# Minibinder design against nucleoside diphosphate kinase from Defluviitoga tunisiensis

Target sequence: MIENQFIMIKPNAIKRGLIGNIIEKYEKKGLKIIALKLIQMKASQARALYKEHENKDFYQSLIDFVLSGPVIVMIVQGPNAVQAVRTLNGATNPLEADGGSIRGQLGLTITKNIVHASDSVENAKKEWKIFFDDQEIINYTLPYENEL

Starting binder: MARFRTPEDRRAAERFARRLAALDRRARRTGDPEDAGRRLARILREMKRNPAFAGETDKDFEDMAMDFLQAVKMLDQYFEVKRLIAQ

Backbone model:
């Protein structure tokens, strides 16, 4: 099933110069980038993204963290993209990520923790709509993408 | 990444990354936030003392704690871990 997945590269990954390393993982897995931009998040966007935590004592620290510098927001498309991205990030199963992520981890202490990825198809759509207008999502075709 | 000056610094970073990955697996398996928090703080304090991480600030370690705890859904432990890594 072809899915769209929302991804946010956090400020500390950008500060460490890891954007290229992270994006390379997704492209090598055959995921197509259909939206991508560097932004300074607005407080309203951070509050929307983390609304489920609004009553927690760490909430303001989490908001301050994601506002501490620019982020990359992106949408990738591909078969089973929601789980594929989470696996590549190592957030749900480190063993499945270990073979493809060793070079990425050499530049990082904990690579999988510096990228936010939505946990479901429904949440991916809700989350990317915080950051992208429809015109910022690009419909295009890559060679052999239907065979992936 | 130019931030690791020697092969020894790189190998140290790899060892700590493996320890944090193992802790992630333990935290998800046990579901015990206090145990995860104490172990995370110990690893981060050891990293602070290691020359491989001499360029990291206190905020960098606090950010690592935030990232880890968010990933394992144990953010309620954030302030305790922050307190422990400052020791």
């Amino acid at each position: 099933m072809i899915e769209n997945q929302f991804i946010m590269i956090k400020p500390n990954a950008i500060k460490r110069g890891l954007i290229g390393n992270i994006i390379e993982k997704y492209e090598k897995k055959g995921l197509k980038i259909i939206a991508l931009k560097l932004i300074q998040m607005k407080a309203s966007q951070a509050r929307a993204l983390y609304k489920e935590h609004e009553n927690k004592d760490f909430y303001q620290s989490l908001i301050d963290f994601v506002l501490s510098g620019p982020v990359i927001v992106m949408i990738v498309q591909g078969p089973n993209a929601v789980q594929a991205v989470r696996t590549l990030n190592g957030a749900t199963n480190p063993l499945e990520a270990d073979g493809g992520s060793i070079r990425g981890q050499l530049g990082l202490t904990i690579t999988k923790n510096i990228v936010h990825a939505s946990d479901s198809v429904e949440n991916a759509k809700k989350e990317w709509k915080i950051f992208f207008d429809d015109q910022e999502i690009i419909n295009y075709t890559l060679p052999y993408e239907n065979e992936l | 990444m130019a931030r690791f000056r020697t092969p020894e610094d790189r190998r140290a970073a790899e060892r700590f990354a493996r320890r944090l990955a193992a802790l992630d697996r333990r935290a998800r398996r046990t579901g015990d936030p206090e145990d995860a928090g104490r172990r995370l703080a110990r690893i981060l304090r050891e990293m602070k003392r290691n020359p491989a991480f001499a360029g990291e600030t206190d905020k960098d370690f606090e950010d690592m704690a935030m990232d880890f705890l968010q990933a394992v859904k144990m953010l309620d432990q954030y302030f305790e871990v922050k307190r422990l890594i400052a020791q």

None of these binders has been made or tested; all structures and binding effects are computed predictions.

## Helix 4 and the binder's loops

Trial 1 is F79L. Once it is made, the binder is predicted to grip the target more tightly than the starting design does. Binder Phe79, in helix 4, rests against target Asp57, and leucine keeps that contact. The smaller, more flexible side chain may fit more easily there, though the contacts alone do not explain the gain. This variant becomes the template, the best design so far and the basis for the next trial.

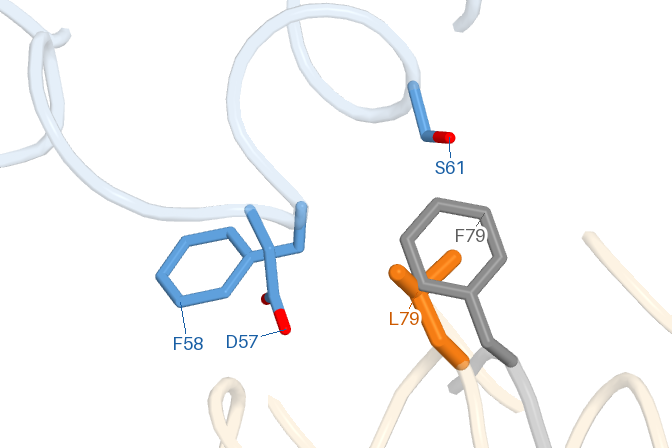
F79L near target Asp57, Phe58 and Ser61, with the old side chain in gray, the new one in orange and target residues in blue. In every panel, a dashed line is a polar contact in that particular model; some don't hold up in repeat predictions, and the text doesn't count them.

The short version for M1F/F53W/D60R/Q70L, trial 2: likely much worse binding. No reliable bound arrangement emerges. In the template, binder Met1 has no lasting contact, Phe53 lies against target Leu106, Asp60 forms a salt bridge with target Lys15, and Gln70 hydrogen-bonds to target Lys10. Arginine at 60 would face a like charge and leucine at 70 cannot hydrogen-bond, but no single substitution can be blamed.

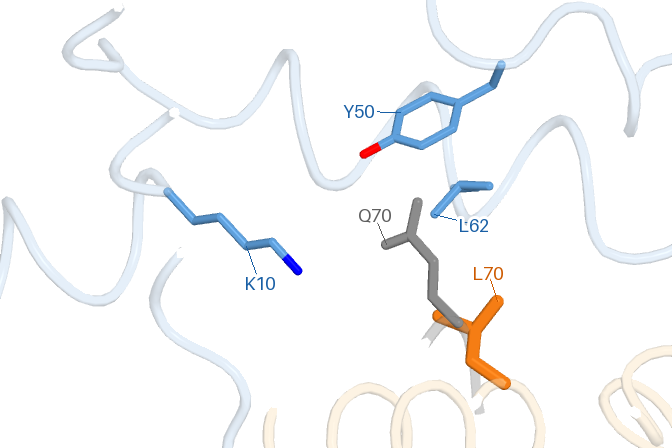
Q70L with target Lys10, Tyr50 and Leu62.

With F4W/F53Q, trial 3, predicted binding comes out far weaker than for the template, and the binder's placement is uncertain. Both original phenylalanines sit in binder loops and cover a hydrophobic patch: Phe4 meets target Ile102 and Leu106, and Phe53 also meets Leu106. Tryptophan may be too large for the first site, or glutamine too polar for the second.

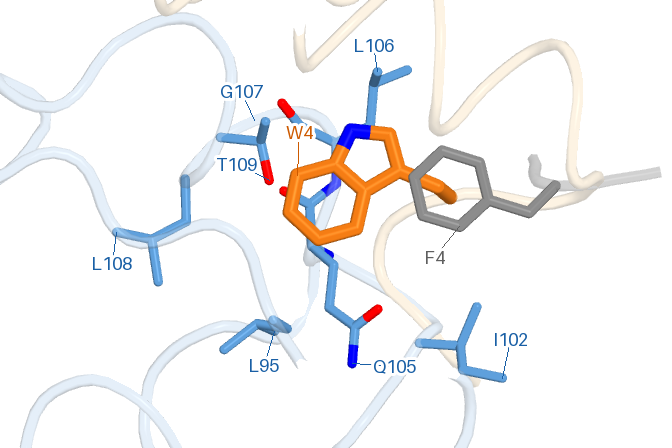
F4W, overlaid on the template's pose, with target residues including Ile102, Leu106 and Leu108.

## Helices 1 and 3

Predicted binding with L20I/Q70F, trial 4, worsens. Binder position 20, in helix 1, touches target Ile110 as either leucine or isoleucine. In helix 3, Phe70 gives up glutamine's hydrogen bond to target Lys10 and leans on target Tyr50 and Leu62 instead. The binder shifts, and its Asp67 picks up target Thr111. The new hydrophobic contacts may not make up for the lost polar one, although Ile20 could also contribute.

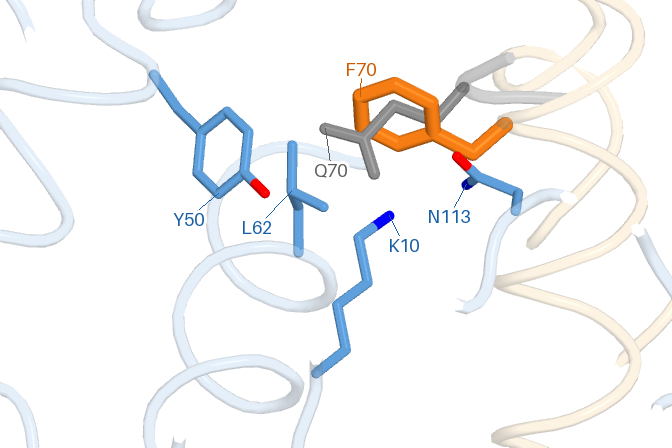
Q70F among target Lys10, Tyr50, Leu62 and Asn113.

Looking at R25L/D67N, trial 5, the predicted binding verdict is favorable. Binder position 25, in helix 1, has no lasting target contact before or after. In helix 3, Asn67 keeps aspartate's hydrogen bond to target Asn12 and its contacts with Phe65 and Asn113. It loses the salt bridge to target Lys10 and the contact with Ile114, but gains a hydrogen bond to the backbone of Asn113.

An amide can donate hydrogen bonds as well as accept them, and it costs less to bury than a carboxylate. That makes D67N a plausible source of the gain, though an indirect effect of R25L cannot be excluded. Both join the template.

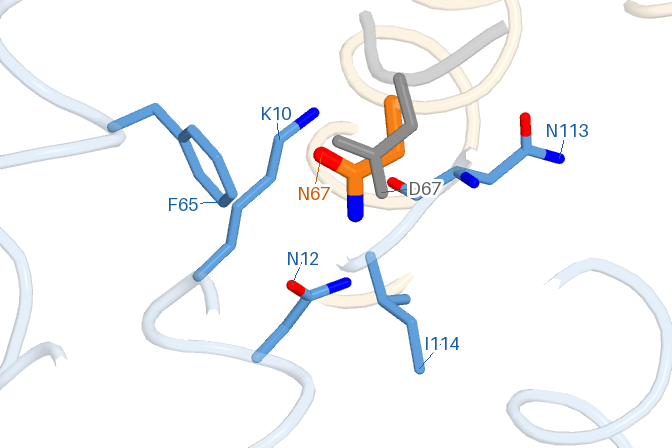
D67N with target Lys10, Asn12, Phe65, Asn113 and Ile114.

Trial 6 puts R3A/D24F in the binder: likely a poorer binder than the template. Loop residue Arg3 only grazes target Ser101, and alanine loses that touch. In helix 1, Phe24 lies against target Lys112 but cannot form aspartate's salt bridge with it. Binder Ala21 and Met64 gain contacts with target Pro94 and Ile110, respectively, while binder Asn67 loses its hold on target Asn113 and binder Arg28 moves away from Lys112. The lost polar links probably outweigh the added packing.

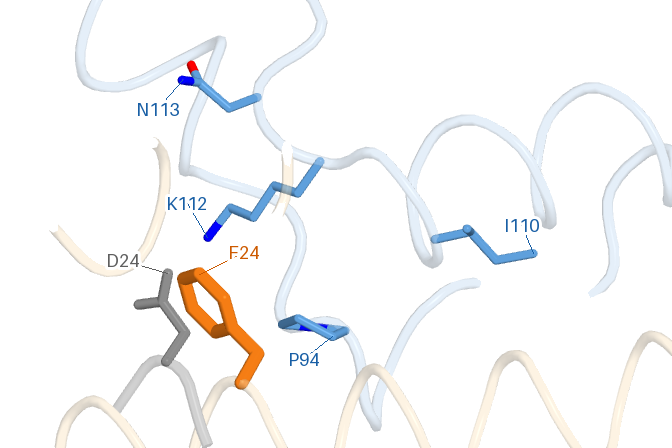
D24F with target Pro94, Ile110, Lys112 and Asn113.

Once A17S/L20V is made in trial 7, the binder is expected to grip the target about as tightly as the template does. In helix 1, Ser17 loses alanine's contact with target Thr109, while Val20 settles against target Ile110, which leucine only brushes. The binder shifts, parting its Arg10 from target Ile102 and its Asn67 from the backbone of target Asn113. Gains and losses may cancel, and the template is unchanged.

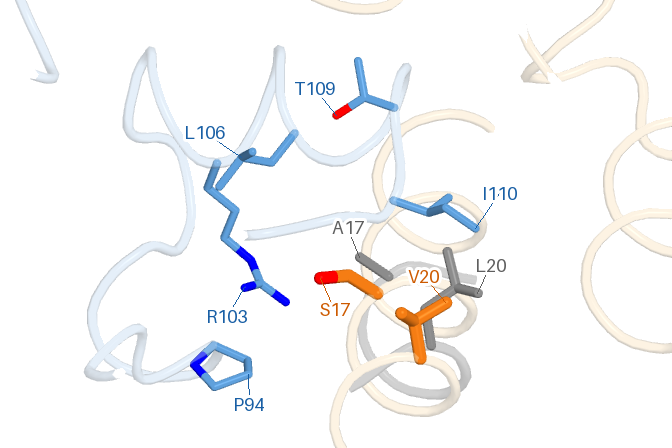
A17S/L20V with target residues including Leu106, Thr109 and Ile110.

The short version for F68G, trial 8: likely much worse binding. Binder Phe68, in helix 3, has only a glancing contact with target Asn113, yet with glycine the complex cannot be placed with confidence. So small a contact hardly explains the loss. Glycine favors helices poorly and removes the whole side chain, so it may undermine the binder's own structure next to Asn67.

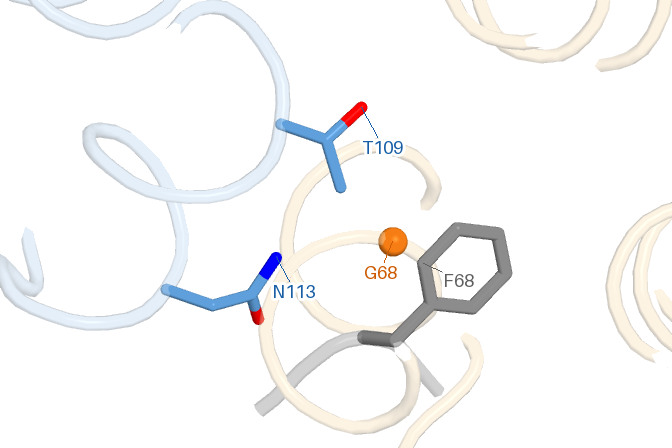
F68G near target Thr109 and Asn113.

With A21Q/F68V, trial 9, computed binding comes out about equal to the template's, and neither substitution is kept. Binder Ala21, in helix 1, just reaches target Ile110, whereas glutamine hydrogen-bonds to target Thr92 and lies against Thr92, Thr109 and Ile110. Val68 keeps the faint contact with target Asn113, and binder Arg10 loses target Ile102. Position 68 seems to manage with a smaller hydrophobic side chain, though Gln21 could be masking a cost.

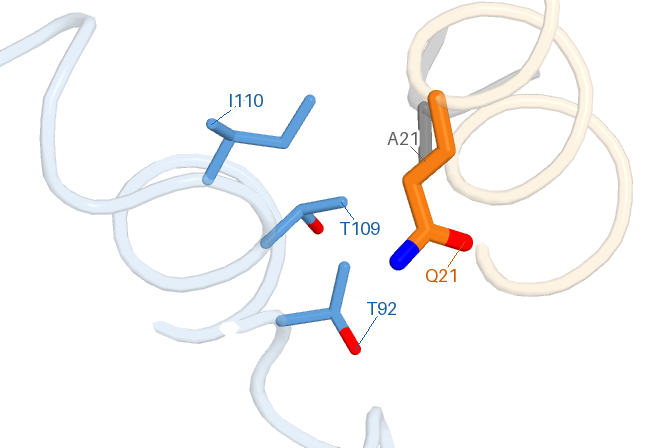
A21Q with target Thr92, Thr109 and Ile110.

## Helices 3 and 4 and their neighbors

Predicted binding with A17H/D76F, trial 10, worsens sharply, leaving no dependable model of the complex. In the template, binder Ala17 sits against target Thr109. Binder Asp76, in helix 4, forms a salt bridge with target Lys56 while lying near the like charge of target Asp57. Both substitutions bring in a ring, and the second removes a charge; either could be responsible.

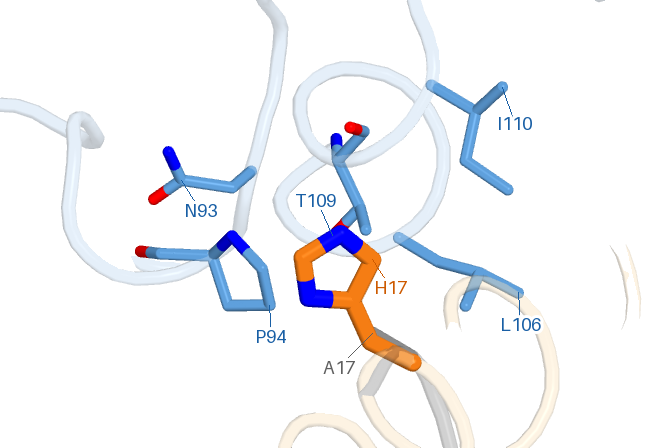
A17H, overlaid on the template's pose, with target residues including Pro94, Thr109 and Ile110.

Looking at R3E/M47E/N67Q/A71E, trial 11, the predicted binding verdict is strongly unfavorable. The binder finds no convincing position. In the template, its Arg3 and Met47 (helix 2) only skim target Ser101 and Leu106, respectively. The closer contacts are in helix 3, where Asn67 hydrogen-bonds to target Asn12 and Asn113, and Ala71 nestles against target Lys112 and Asn113. Longer side chains may crowd this spot, but the added negative charges could also matter.

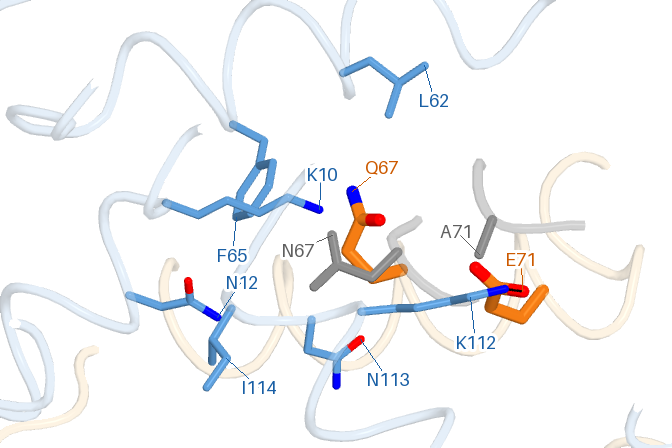
N67Q/A71E with target residues including Asn12, Phe65, Lys112 and Asn113.

Trial 12 puts N67M/D76R in the binder: likely a far poorer binder than the template, with no trustworthy bound pose. Methionine cannot reproduce the hydrogen bonds from binder Asn67 to target Asn12 and Asn113. Arginine at 76 puts a long, positive side chain where aspartate pairs with target Lys56. Either could account for the loss.

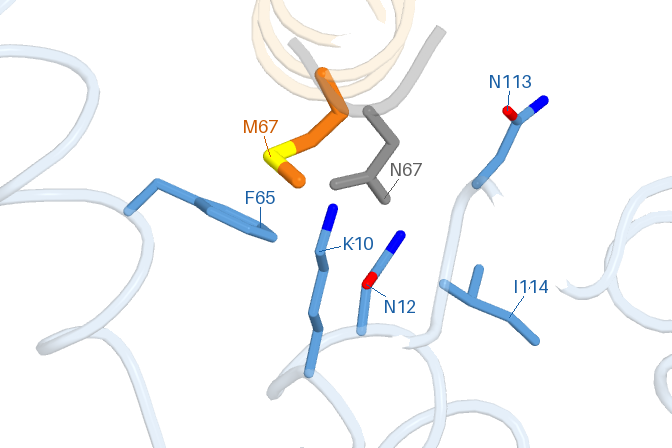
N67M, overlaid on the template's pose, with target Lys10, Asn12, Phe65, Asn113 and Ile114.

Once D76G is made in trial 13, the binder is predicted to hold the target about as tightly as the template does. Glycine removes both the salt bridge to target Lys56 and the repulsion from target Asp57, and makes only light contact with Asp57 and Phe58. Elsewhere, binder Leu20 closes on target Ile110. The salt bridge appears dispensable, perhaps because the neighboring repulsion offsets it. The template keeps Asp76.

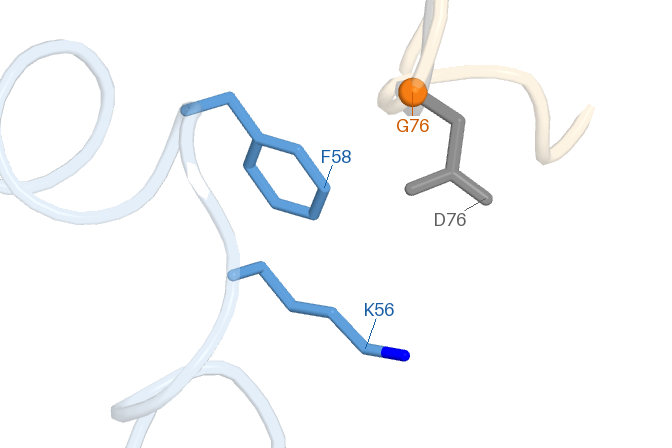
D76G near target Lys56 and Phe58.

The short version for D76Y, trial 14: likely much worse binding. Tyr76 trades the salt bridge for contact with target Phe58. Binder Tyr78 loses its own contact with Phe58, and binder Asn67 loses its hydrogen bond to the backbone of target Asn113. Since glycine is tolerated, bulk is a likelier cause than the missing charge. That reading also fits the variants with phenylalanine and arginine here, though both carry a second substitution.

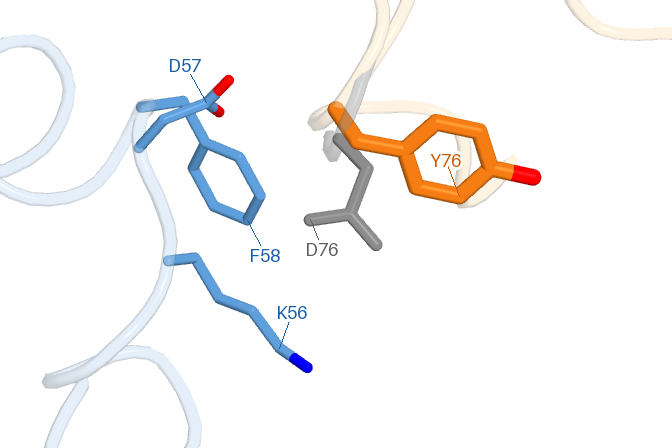
D76Y with target Lys56, Asp57 and Phe58.

With Q70R, trial 15, predicted binding comes out far weaker than for the template, and no clear binding mode remains. Binder Gln70 hydrogen-bonds to target Lys10. Arginine cannot accept that bond, is longer, and brings a positive charge toward the lysine. Leucine and phenylalanine, tried here alongside other substitutions, cannot accept it either, which suggests that this position needs a hydrogen-bond acceptor.

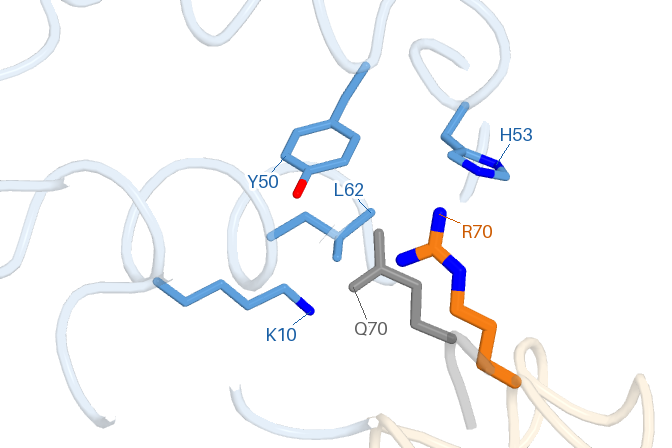
Q70R with target Lys10, Tyr50, His53 and Leu62.

Predicted binding with R28G/D63L, trial 16, worsens greatly. Binder Arg28, in helix 1, lies against target Lys112 despite their like charges, and glycine makes no contact. In helix 3, Leu63 keeps aspartate's contact with target Phe65 and adds Asn12. The binder shifts, and its Leu20 meets target Ile110. These contacts do not readily explain so large a loss; glycine may weaken helix 1, or leucine may suit the polar Asn12 poorly.

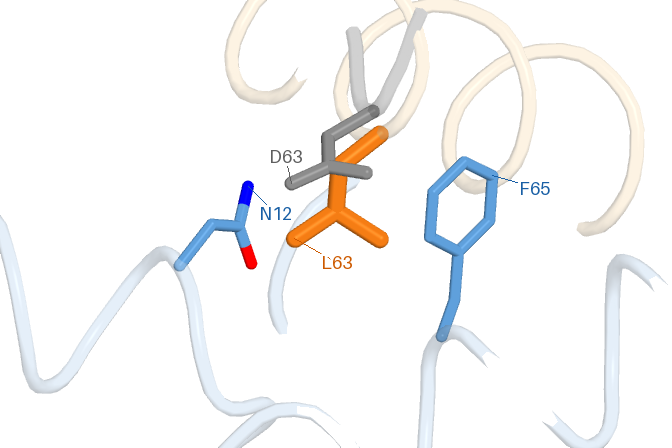
D63L with target Asn12 and Phe65.

Looking at L75N, trial 17, the predicted binding verdict is unfavorable. Binder position 75, in helix 4, touches target Phe58 before and after, and binder Gln70 gains a contact with target Leu62. The difference is probably chemical: leucine offers the aromatic ring a hydrophobic surface, whereas asparagine offers an amide that is costly to take out of water.

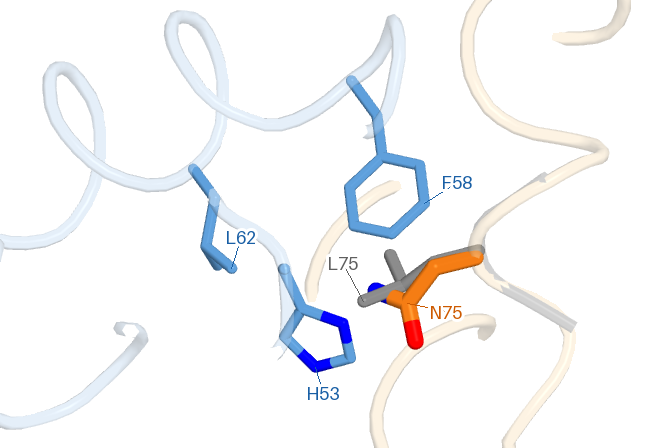
L75N with target His53, Phe58 and Leu62.

## Helix 1 and the target's Pro94 and Lys112

Trial 18 puts F4Y/A17L/R28Q/Q87R in the binder: likely a better binder than the template. Leu17 keeps alanine's contact with target Thr109 and extends to Pro94. Gln28 only brushes target Lys112 and removes the like-charge pairing there. Tyr4 gives up phenylalanine's contact with target Ile102 for a light touch on Leu108, and position 87, at the binder's C terminus, has no lasting contact either way.

Added hydrophobic packing and reduced repulsion are both plausible reasons, but no substitution is tested alone. All four join the template.

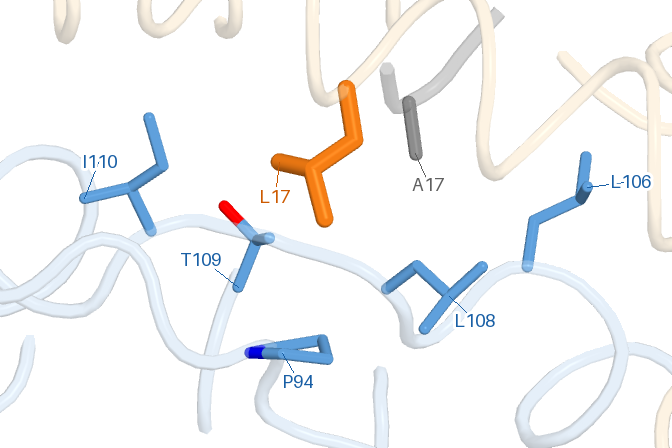
A17L with target residues including Pro94, Thr109 and Ile110.

Once L20V/D24E is made in trial 19, the binder is expected to grip the target more loosely than the template does. Val20 loses leucine's slight contact with target Ile110. Glu24 keeps the negative charge but not the salt bridge, and only grazes target Lys112 and Asn113. The binder shifts, separating its Leu17 from target Thr109 and its Ala71 from Lys112. Aspartate's shorter reach may matter, though Val20 could share the blame. The template stays as it is.

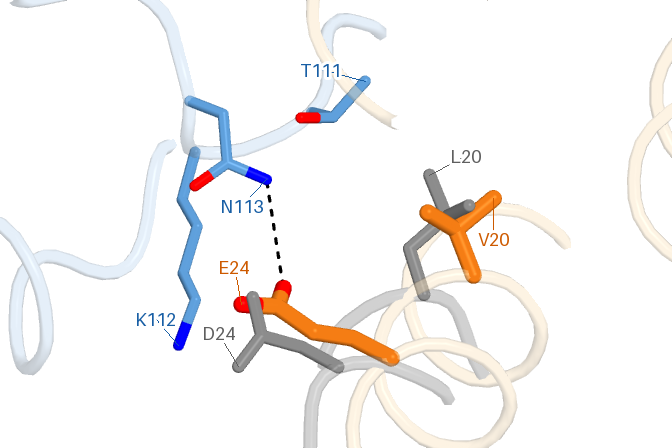
L20V/D24E near target Thr111, Lys112 and Asn113.

## The interface as a whole

The best design is the one from trial 18, carrying F4Y/A17L/R25L/R28Q/D67N/F79L/Q87R. It is predicted to bind far better than the starting design, and its interface is modelled with confidence.

Final binder: MARYRTPEDRRAAERFLRRLAALDLRAQRTGDPEDAGRRLARILREMKRNPAFAGETDKDFEDMAMNFLQAVKMLDQYLEVKRLIAR

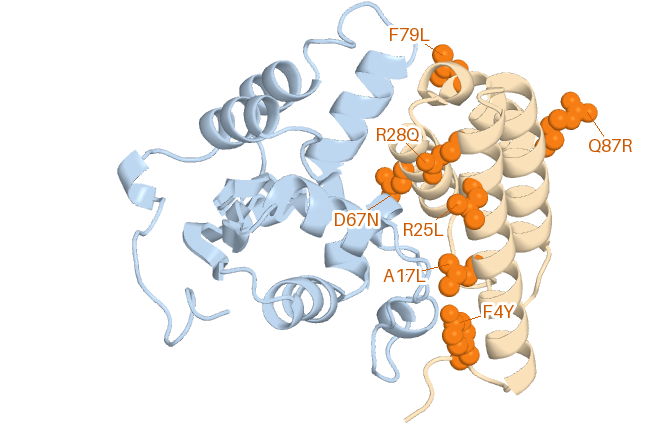
The final complex, with the target in pale blue, the binder in pale orange and side chains that differ from the start as orange spheres.

The predictions favor neutral amides at the center of helix 3. Binder Asn67 hydrogen-bonds to target Asn12 and the backbone of Asn113, and binder Gln70 to target Lys10 and Tyr50. Beside them, binder Met66 covers target Ser61, Leu62 and Phe65, Asp63 also meets Phe65, and the small Ala71 fits against target Lys112.

Around this center, the favored design pairs acids with the target's basic residues: binder Asp24 with Lys112, Glu56 with Arg16 and Asp60 with Lys15. Of these, the evidence is best for aspartate at 24, while Glu56 is never varied. Hydrophobic side chains supply much of the rest. Binder Leu75 and Tyr78 meet target Phe58, Leu79 meets Asp57, Phe53 meets Leu106, and Leu17 meets Pro94 and Thr109.

The clearest things to avoid, each from a single substitution, are arginine at binder position 70, glycine at 68, a polar asparagine at 75 and a bulky tyrosine at 76, where aspartate or glycine serves. Combined substitutions also caution against longer side chains at 67 and 71 and against replacing Asp24. Extra contacts alone are a poor guide: the predictions favor added packing that leaves the polar links to target Lys10, Asn12, Lys112 and Asn113 in place.